# Shaping a minibinder against a bacterial chemotaxis protein

A phenylalanine stands on a helix of the target, with leucines, isoleucines and valines running along the surface beside it. The target was a methyl-accepting chemotaxis protein from Peribacillus simplex, possibly just one domain of it, and the binder was a helical protein of 73 residues. Every structure and binding outcome described here was computed, and none was measured.

Target sequence: MKNVDENRVLLNQFFLSITEFVKLVQGIGYQANLLSLNSAIKAPRAGEHDGFVSNEVRKLAEQTKKSIAEIDAIVQTSNEYMKDFVDSIPRVNEAVQAGEKELESTENIFNEMIGVIKGNMTDSAEKEMEIQGLVSNIQEIGNDTEKVSRHAGILNPE

Starting binder: SEFSFEEFEEMLEKLKRFAEKNGVMPEYNKIVKVVFEVLKNNPDEDAMELIFKALQVLVDLVEDVDEFLEESQ

Computed backbone of the complex, before any changes:
């Protein structure tokens, strides 16, 4: 649970850093285009080459827009993935709690039955092994839920 | 499901060269630092795919702008 939250935060930080760098790259290209236009003005040159400078600025703006849109789509996919996981956690917790309640109820019933059997009949050691196996299985379900939370606490080594 | 370290290193090297040329190394280092922290947390294949896609989008843009800058000089 904690490790998933750390990865989500780090991924969001990564995508934000990428978006910032995309905007920085666009700014560098735009400033270089402005310097190129100033050079062309000082050396007068008419004709078809003026279209090259204007087309390159338009292409750069369009490619930057496309890059930002692609990154936004990637961020949305990442957020939907994390939202689905986070939305599942309460349902998983509810299932674990319900399983624990069922085990308590089942354990009580088995203990009563075992008491009757031991009072009236032969050894029930095989039944105790089956009951212990059920308890162990339910504990594994609870431990799997807690493992995600505990492993998220591992410190980042420096 | 398969990630090439060669492709990953190549993408970072292209970004580094652009950052050195244009005086934006702090911004490059920020990206590298965050990528490194993500990788240390053992991302799954879906997260790695999203990281690669985002890096490729950035590299494609950097190459286009670098080409534009060379033509403007």
């Amino acid at each position: 649970m904690k490790n998933v939250d750390e990865n989500r935060v780090l991924l969001n930080q990564f995508f934000l850093s990428i978006t910032e760098f995309v905007k920085l790259v666009q700014g560098i290209g735009y400033q270089a285009n402005l310097l190129s236009l100033n050079s062309a003005i000082k050396a007068p040159r008419a004709g078809e080459h003026d279209g090259f400078v204007s087309n390159e600025v338009r292409k750069l703006a369009e490619q930057t827009k496309k890059s930002i849109a692609e990154i936004d789509a990637i961020v949305q996919t990442s957020n939907e993935y994390m939202k689905d996981f986070v939305d599942s956690i309460p349902r998983v917790n509810e299932a674990v709690q319900a399983g624990e309640k069922e085990l308590e109820s089942t354990e009580n019933i088995f203990n009563e039955m075992i008491g009757v059997i031991k009072g009236n009949m032969t050894d029930s050691a095989e039944k105790e092994m089956e009951i212990q196996g059920l308890v162990s299985n339910i504990q594994e379900i609870g431990n799997d839920t807690e493992k995600v939370s505990r492993h998220a606490g591992i410190l980042n080594p420096e | 499901s398969e990630f090439s370290f060669e492709e990953f290193e190549e993408m970072l090297e292209k970004l580094k060269r652009f950052a050195e040329k244009n005086g934006v190394m702090p911004e490059y280092n920020k990206i590298v630092k965050v990528v490194f922290e993500v990788l240390k947390n053992n991302p799954d294949e879906d997260a790695m795919e999203l990281i690669f896609k985002a890096l490729q989008v950035l590299v494609d843009l950097v190459e286009d702008v670098d080409e534009f800058l060379e033509e403007s000089q």

That phenylalanine, the target's Phe14, lay between the binder's second and third helices. A script chose the mutations, all of them in the binder, and each candidate was built on and compared with the incumbent, the best design so far.

## V57L

V57L, in the third helix, was predicted to disfavor binding. The binder's Val57 had rested against the target's Ser67, Glu70 and Ile71. Leucine is similarly nonpolar but reaches farther, so it may have crowded a close fit. The candidate could not be placed reliably on the target, which left that explanation unconfirmed.

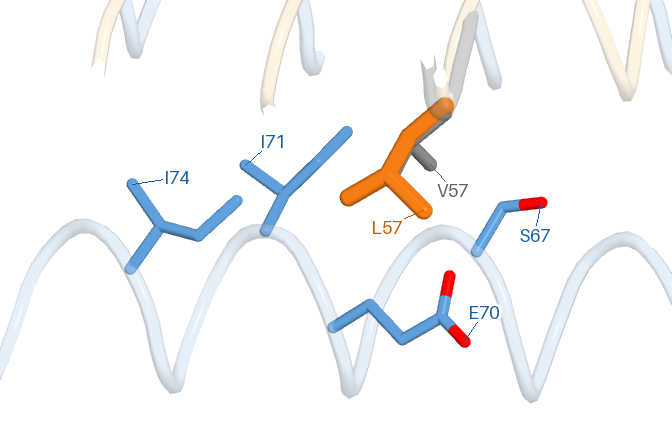
V57L is shown near the target's Ser67, Glu70 and Ile71, with the old side chain gray, the new one orange and target residues blue. Only one of the repeated predictions is pictured each time, with dashes for its possible hydrogen bonds; a bond that most other predictions lack is treated as absent in the text.

## E27T and L61N

After E27T and L61N, predicted affinity was about level with the incumbent's, and neither was kept. In the second helix, threonine retained the glutamate's contacts with the target's Phe21 and Leu24. In the third, Leu61 had lain against the target's Val22, Val25 and Gln63, whereas asparagine hydrogen-bonded to Gln26 and Ser67. Those bonds may have repaid the lost packing, since a small amide can suit the border between nonpolar and polar surfaces.

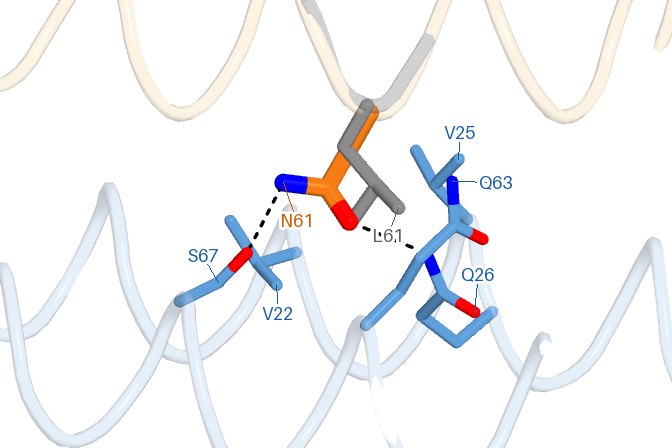
L61N is shown with the target's Val22, Val25, Gln26, Gln63 and Ser67.

## N22L, I51S, V62I and F68K

The consequence of N22L, I51S, V62I and F68K was weakened binding in the model. In the first helix, Asn22 had touched the target's Ile28. In the third, Ile51 had met the target's Leu11 and Phe14, Val62 its Val25, and Phe68 its Gly29, Asn33 and Glu56. Serine and lysine replaced substantial nonpolar side chains, a plausible cost, but with no dependable pose and several mutations at once, none could be singled out.

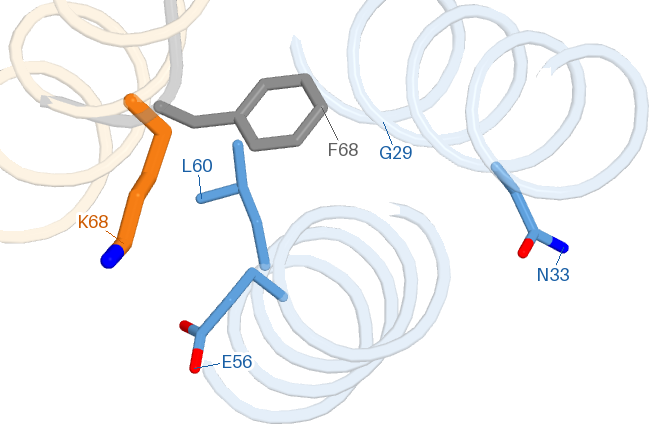
F68K is shown with the target's Gly29, Asn33, Glu56 and Leu60.

## I31A and V34A

The candidate with I31A and V34A was expected to bind about as well as the incumbent, which stayed. Both positions lie in the second helix. Ile31 had covered the target's Ser17, Ile18 and Phe21, while alanine only grazed Ser17. At position 34, alanine kept the target's Phe14 but gave up Gln13. The binder's Val38 meanwhile reached the target's Leu11. This stretch apparently did not need bulky side chains.

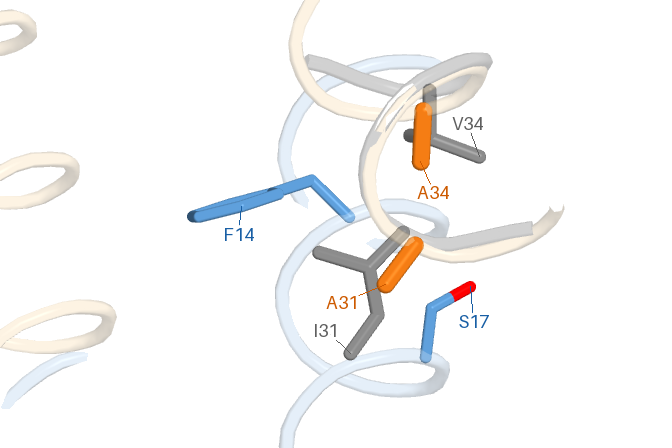
I31A and V34A are shown with the target's Phe14 and Ser17.

## Y28V, L55F, L58E and L61W

Here Y28V, L55F, L58E and L61W sharply lowered predicted binding. The binder's Tyr28 had only brushed the target's Phe21, and Leu55 had met its Phe14. Leu58 had nestled among the target's Ile18, Phe21 and Val22, with Leu61 alongside. Burying glutamate there would strip water from a charge without offering it a partner, and the larger rings at 55 and 61 may not have fitted. These remain inferences, as no trustworthy pose emerged.

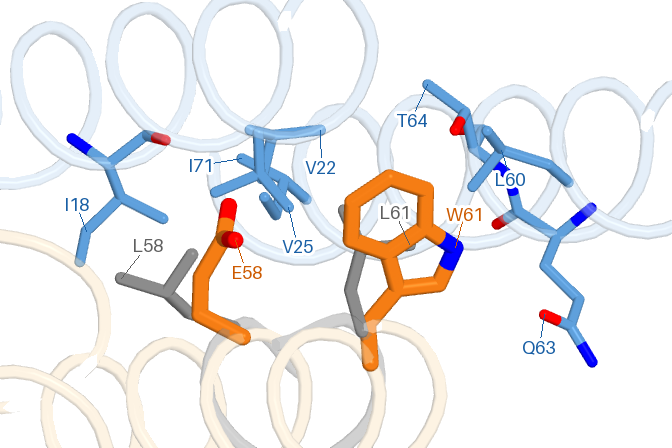
L58E and L61W are shown with target residues including Ile18, Val22, Val25 and Ile71.

## K53D

K53D, in the third helix, was predicted to favor binding, and this candidate became the incumbent. Lysine and aspartate both touched the target's Ile74, and the binder shifted its pose. The mutation shortened the side chain and reversed its charge, but the contacts did not explain the gain.

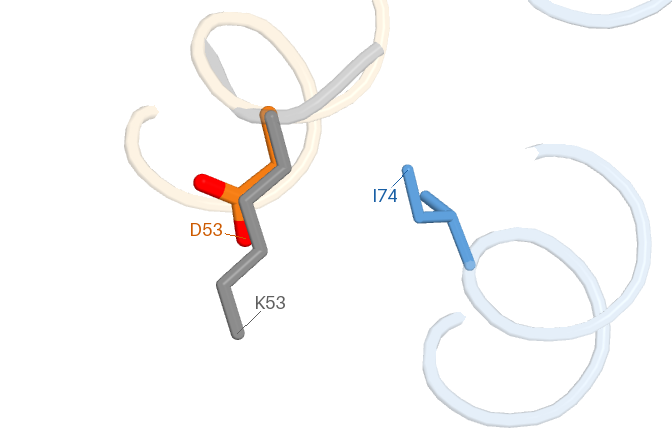
K53D is shown with the target's Ile74.

## N41V, I51L, L58V and F68Y

After N41V, I51L, L58V and F68Y, the model showed a loss in affinity relative to the incumbent. The pose moved, and some contacts grew: Val41 settled against the target's Glu6, Asn7 and Leu10, which asparagine had only skimmed, and Tyr68 hydrogen-bonded to the side chain and backbone of the target's Asn33. However, Leu51 no longer reached the target's Leu11, Val58 lost its Val22, and the binder's Val24 left its Phe21. Thinner central packing may have outweighed the additions at either end.

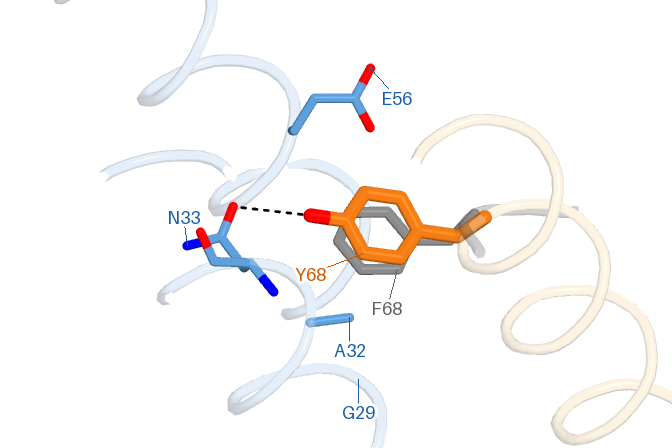
F68Y is shown with the target's Gly29, Ala32, Asn33 and Glu56.

## V24M, K30R, V34A and L58Q

The predicted consequence of V24M, K30R, V34A and L58Q was greatly weakened binding, with no reliable pose. The binder's Val24 had touched the target's Phe21, Leu24 and Ile28, and methionine would need more room. Arginine could in principle preserve the salt bridge from Lys30 to the target's Glu20, and V34A had been tolerated alongside I31A. Suspicion therefore fell on L58Q, which again put a polar group into the nonpolar patch around the target's Ile18, although it was not tested alone.

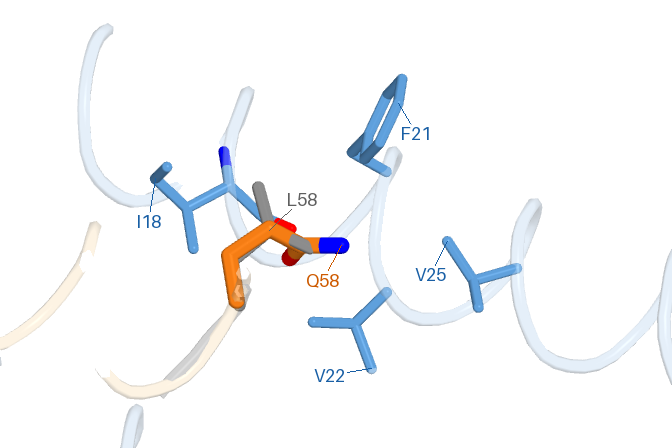
L58Q is shown with the target's Ile18, Phe21, Val22 and Val25.

## F68L

The F68L candidate was predicted to bind about as well as the incumbent and was set aside. Near the end of the third helix, phenylalanine had touched the target's Gly29, Asn33 and Glu56. In a shifted pose, leucine kept Glu56 and met Leu60. An aromatic ring thus seemed dispensable when another nonpolar side chain could find a neighboring surface.

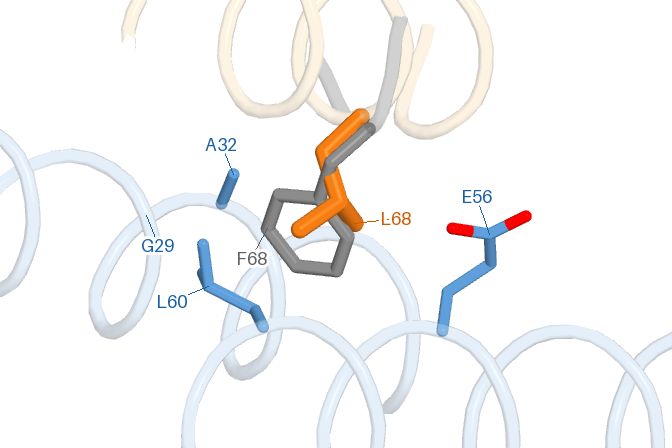
F68L is shown with the target's Gly29, Ala32, Glu56 and Leu60.

## V38L

Here V38L kept computed binding steady, and the incumbent remained. Valine, in the second helix, had touched the target's Leu10, and the longer leucine extended to Leu11 and Phe14 as well. The chemistry matched, yet wider contact alone brought no clear benefit.

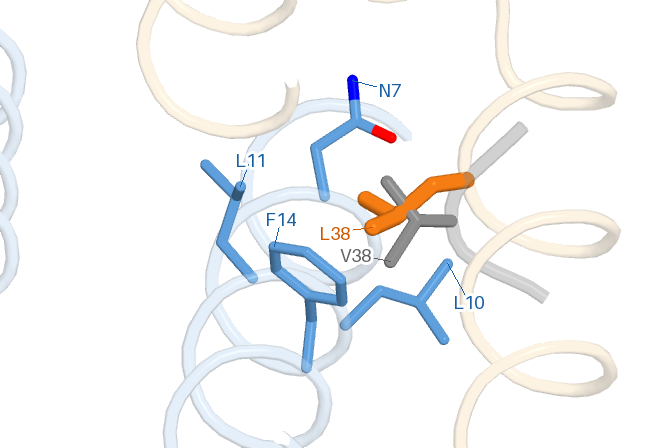
V38L is shown with the target's Asn7, Leu10, Leu11 and Phe14.

## V24A, E37R, L61E and V65D

Together, V24A, E37R, L61E and V65D were predicted to disfavor binding strongly, and the model found no convincing placement. The binder's Leu61 and Val65 had both covered the target's Val25, so the mutations aimed neighboring negative charges at a nonpolar surface. That would probably cost more than the neutral asparagine tolerated earlier at 61. Alanine at 24 also offered less packing, and arginine reversed the charge beside the target's Leu10, so the cause could not be isolated.

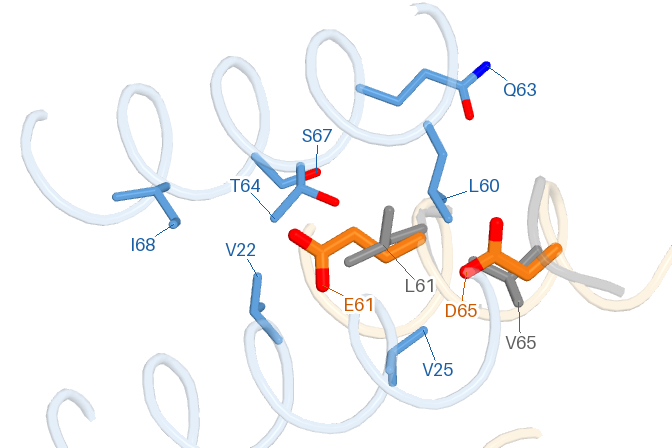
L61E and V65D are shown with target residues including Val22, Val25, Leu60 and Gln63.

## V38L, D46K, E67K and E71I

After V38L, D46K, E67K and E71I, the binder showed a predicted gain in affinity and became the incumbent, with K53D retained. Leu38 again reached the target's Leu10, Leu11 and Phe14, and Lys46 touched the target's Tyr81 as aspartate had. At the far end of the third helix, neither glutamate had made steady contact, whereas Lys67 lay against the target's Leu60 and Ile71 against its Glu56. Elsewhere, the binder's Leu50 exchanged the target's Ile74 for Phe15 and Tyr81, and Asp53 also left Ile74.

Because V38L alone had been neutral, the gain probably involved the other mutations. Added packing and less negative charge near the target's Glu56 were both plausible contributors.

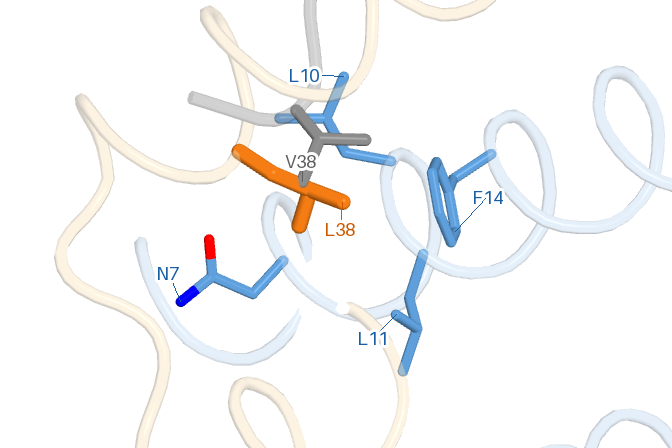
V38L is shown with the target's Asn7, Leu10, Leu11 and Phe14.

## V34F

The consequence of V34F was weakened binding in the prediction. Like valine, phenylalanine touched the target's Gln13 and Phe14. The binder's Lys30 gained the target's Ser17, while its Leu50 lost Tyr81. Since alanine had been tolerated at 34, the ring may have been too bulky, nudging the binder without finding new partners of its own.

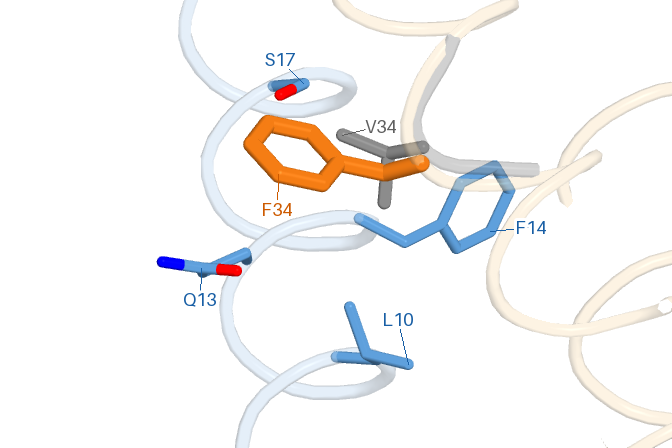
V34F is shown with the target's Leu10, Gln13, Phe14 and Ser17.

## I51V

The I51V candidate was expected to bind less tightly than the incumbent. Isoleucine had spanned the target's Leu11 and Phe14, and valine, one carbon smaller, reached only Phe14. In this setting, reduced cover over Leu11 was a reasonable explanation.

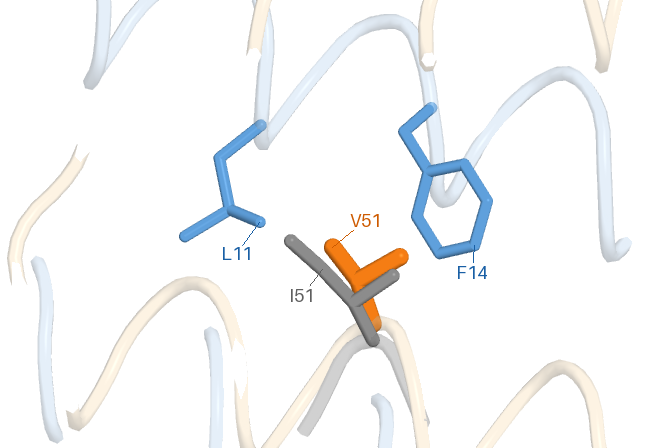
I51V is shown with the target's Leu11 and Phe14.

## V34F and D64A

Here V34F and D64A lowered predicted binding steeply, leaving no credible pose. The binder's Asp64, in the third helix, had touched the target's Leu60 and, in the starting design, had hydrogen-bonded to its Gln63. Alanine reaches less far and cannot form that bond. The loss exceeded that of V34F alone, suggesting that the aspartate mattered, at least when position 34 was enlarged.

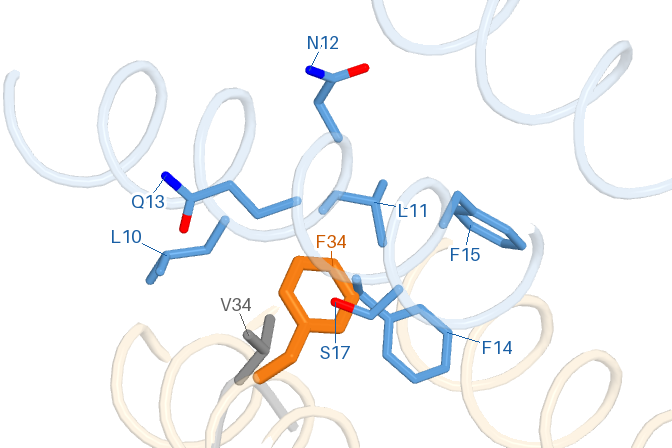
V34F is shown with target residues including Leu10, Gln13, Phe14 and Ser17.

## I51V and F68L

I51V and F68L together were predicted to favor binding, and both were carried forward. Val51 again touched only the target's Phe14, and the binder's Leu38 also lost the target's Leu11, but the binder's Ala47 now met that residue. Phe68 had spread across the target's Ala32, Asn33, Val57, Leu60 and Ala61, whereas leucine kept to Val57 and Leu60. The binder's Asp64 hydrogen-bonded to the target's Gln63, and its Glu27 touched the target's Glu20 despite their like charges.

I51V alone had been unfavorable, and F68L had been neutral on an earlier incumbent. The smaller side chains may have let the helix settle differently, a reminder that a mutation's effect depends on the rest of the sequence.

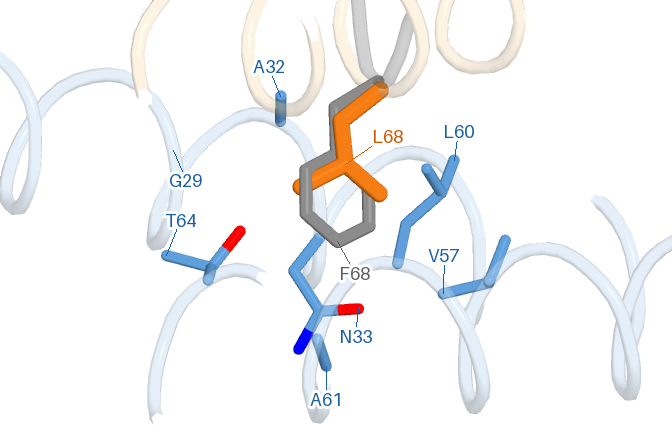
F68L is shown with target residues including Ala32, Asn33, Val57 and Leu60.

## What the target wants from a binder

The best design overall combined V38L, D46K, I51V, K53D, E67K, F68L and E71I. It was predicted to bind far better than the starting binder, through a confidently modelled interface.

Final binder: SEFSFEEFEEMLEKLKRFAEKNGVMPEYNKIVKVVFELLKNNPDEKAMELVFDALQVLVDLVEDVDKLLEISQ

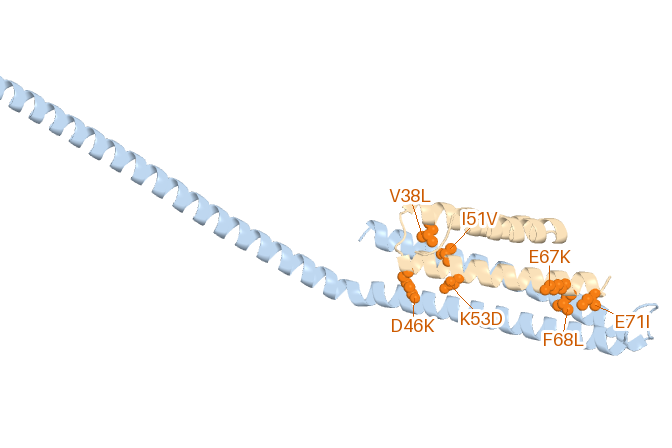
The whole final complex is shown with the target pale blue, the binder pale orange and side chains that differ from the start as orange spheres.

The predictions favored a long nonpolar face on the binder's second and third helices. Binder positions 31, 34, 35, 51, 54 and 55 surrounded the target's Phe14 with small or medium aliphatic side chains. The binder's Leu58, Leu61, Val62 and Val65 covered the surface around the target's Phe21, Val22 and Val25. Every candidate that replaced Leu58 fared worse, though always with other mutations present. Valine was preferred to leucine at 57.

Toward the edges, the predictions favored aspartate over lysine at binder position 53 and, as a group, Leu38, Lys46, Lys67 and Ile71. Val51 was favored only in company with Leu68. The binder also retained polar links from Lys30, Asp44 and Asp64 to the target's Glu20, Tyr81 and Gln63, respectively.

The modelled outcomes argued against a large ring at binder position 34 and, less directly, against polar groups at 58, acids at 61 and 65, and removal of Asp64. Above all, they favored side chains sized to fit the target's nonpolar surface, with charges kept to its rim.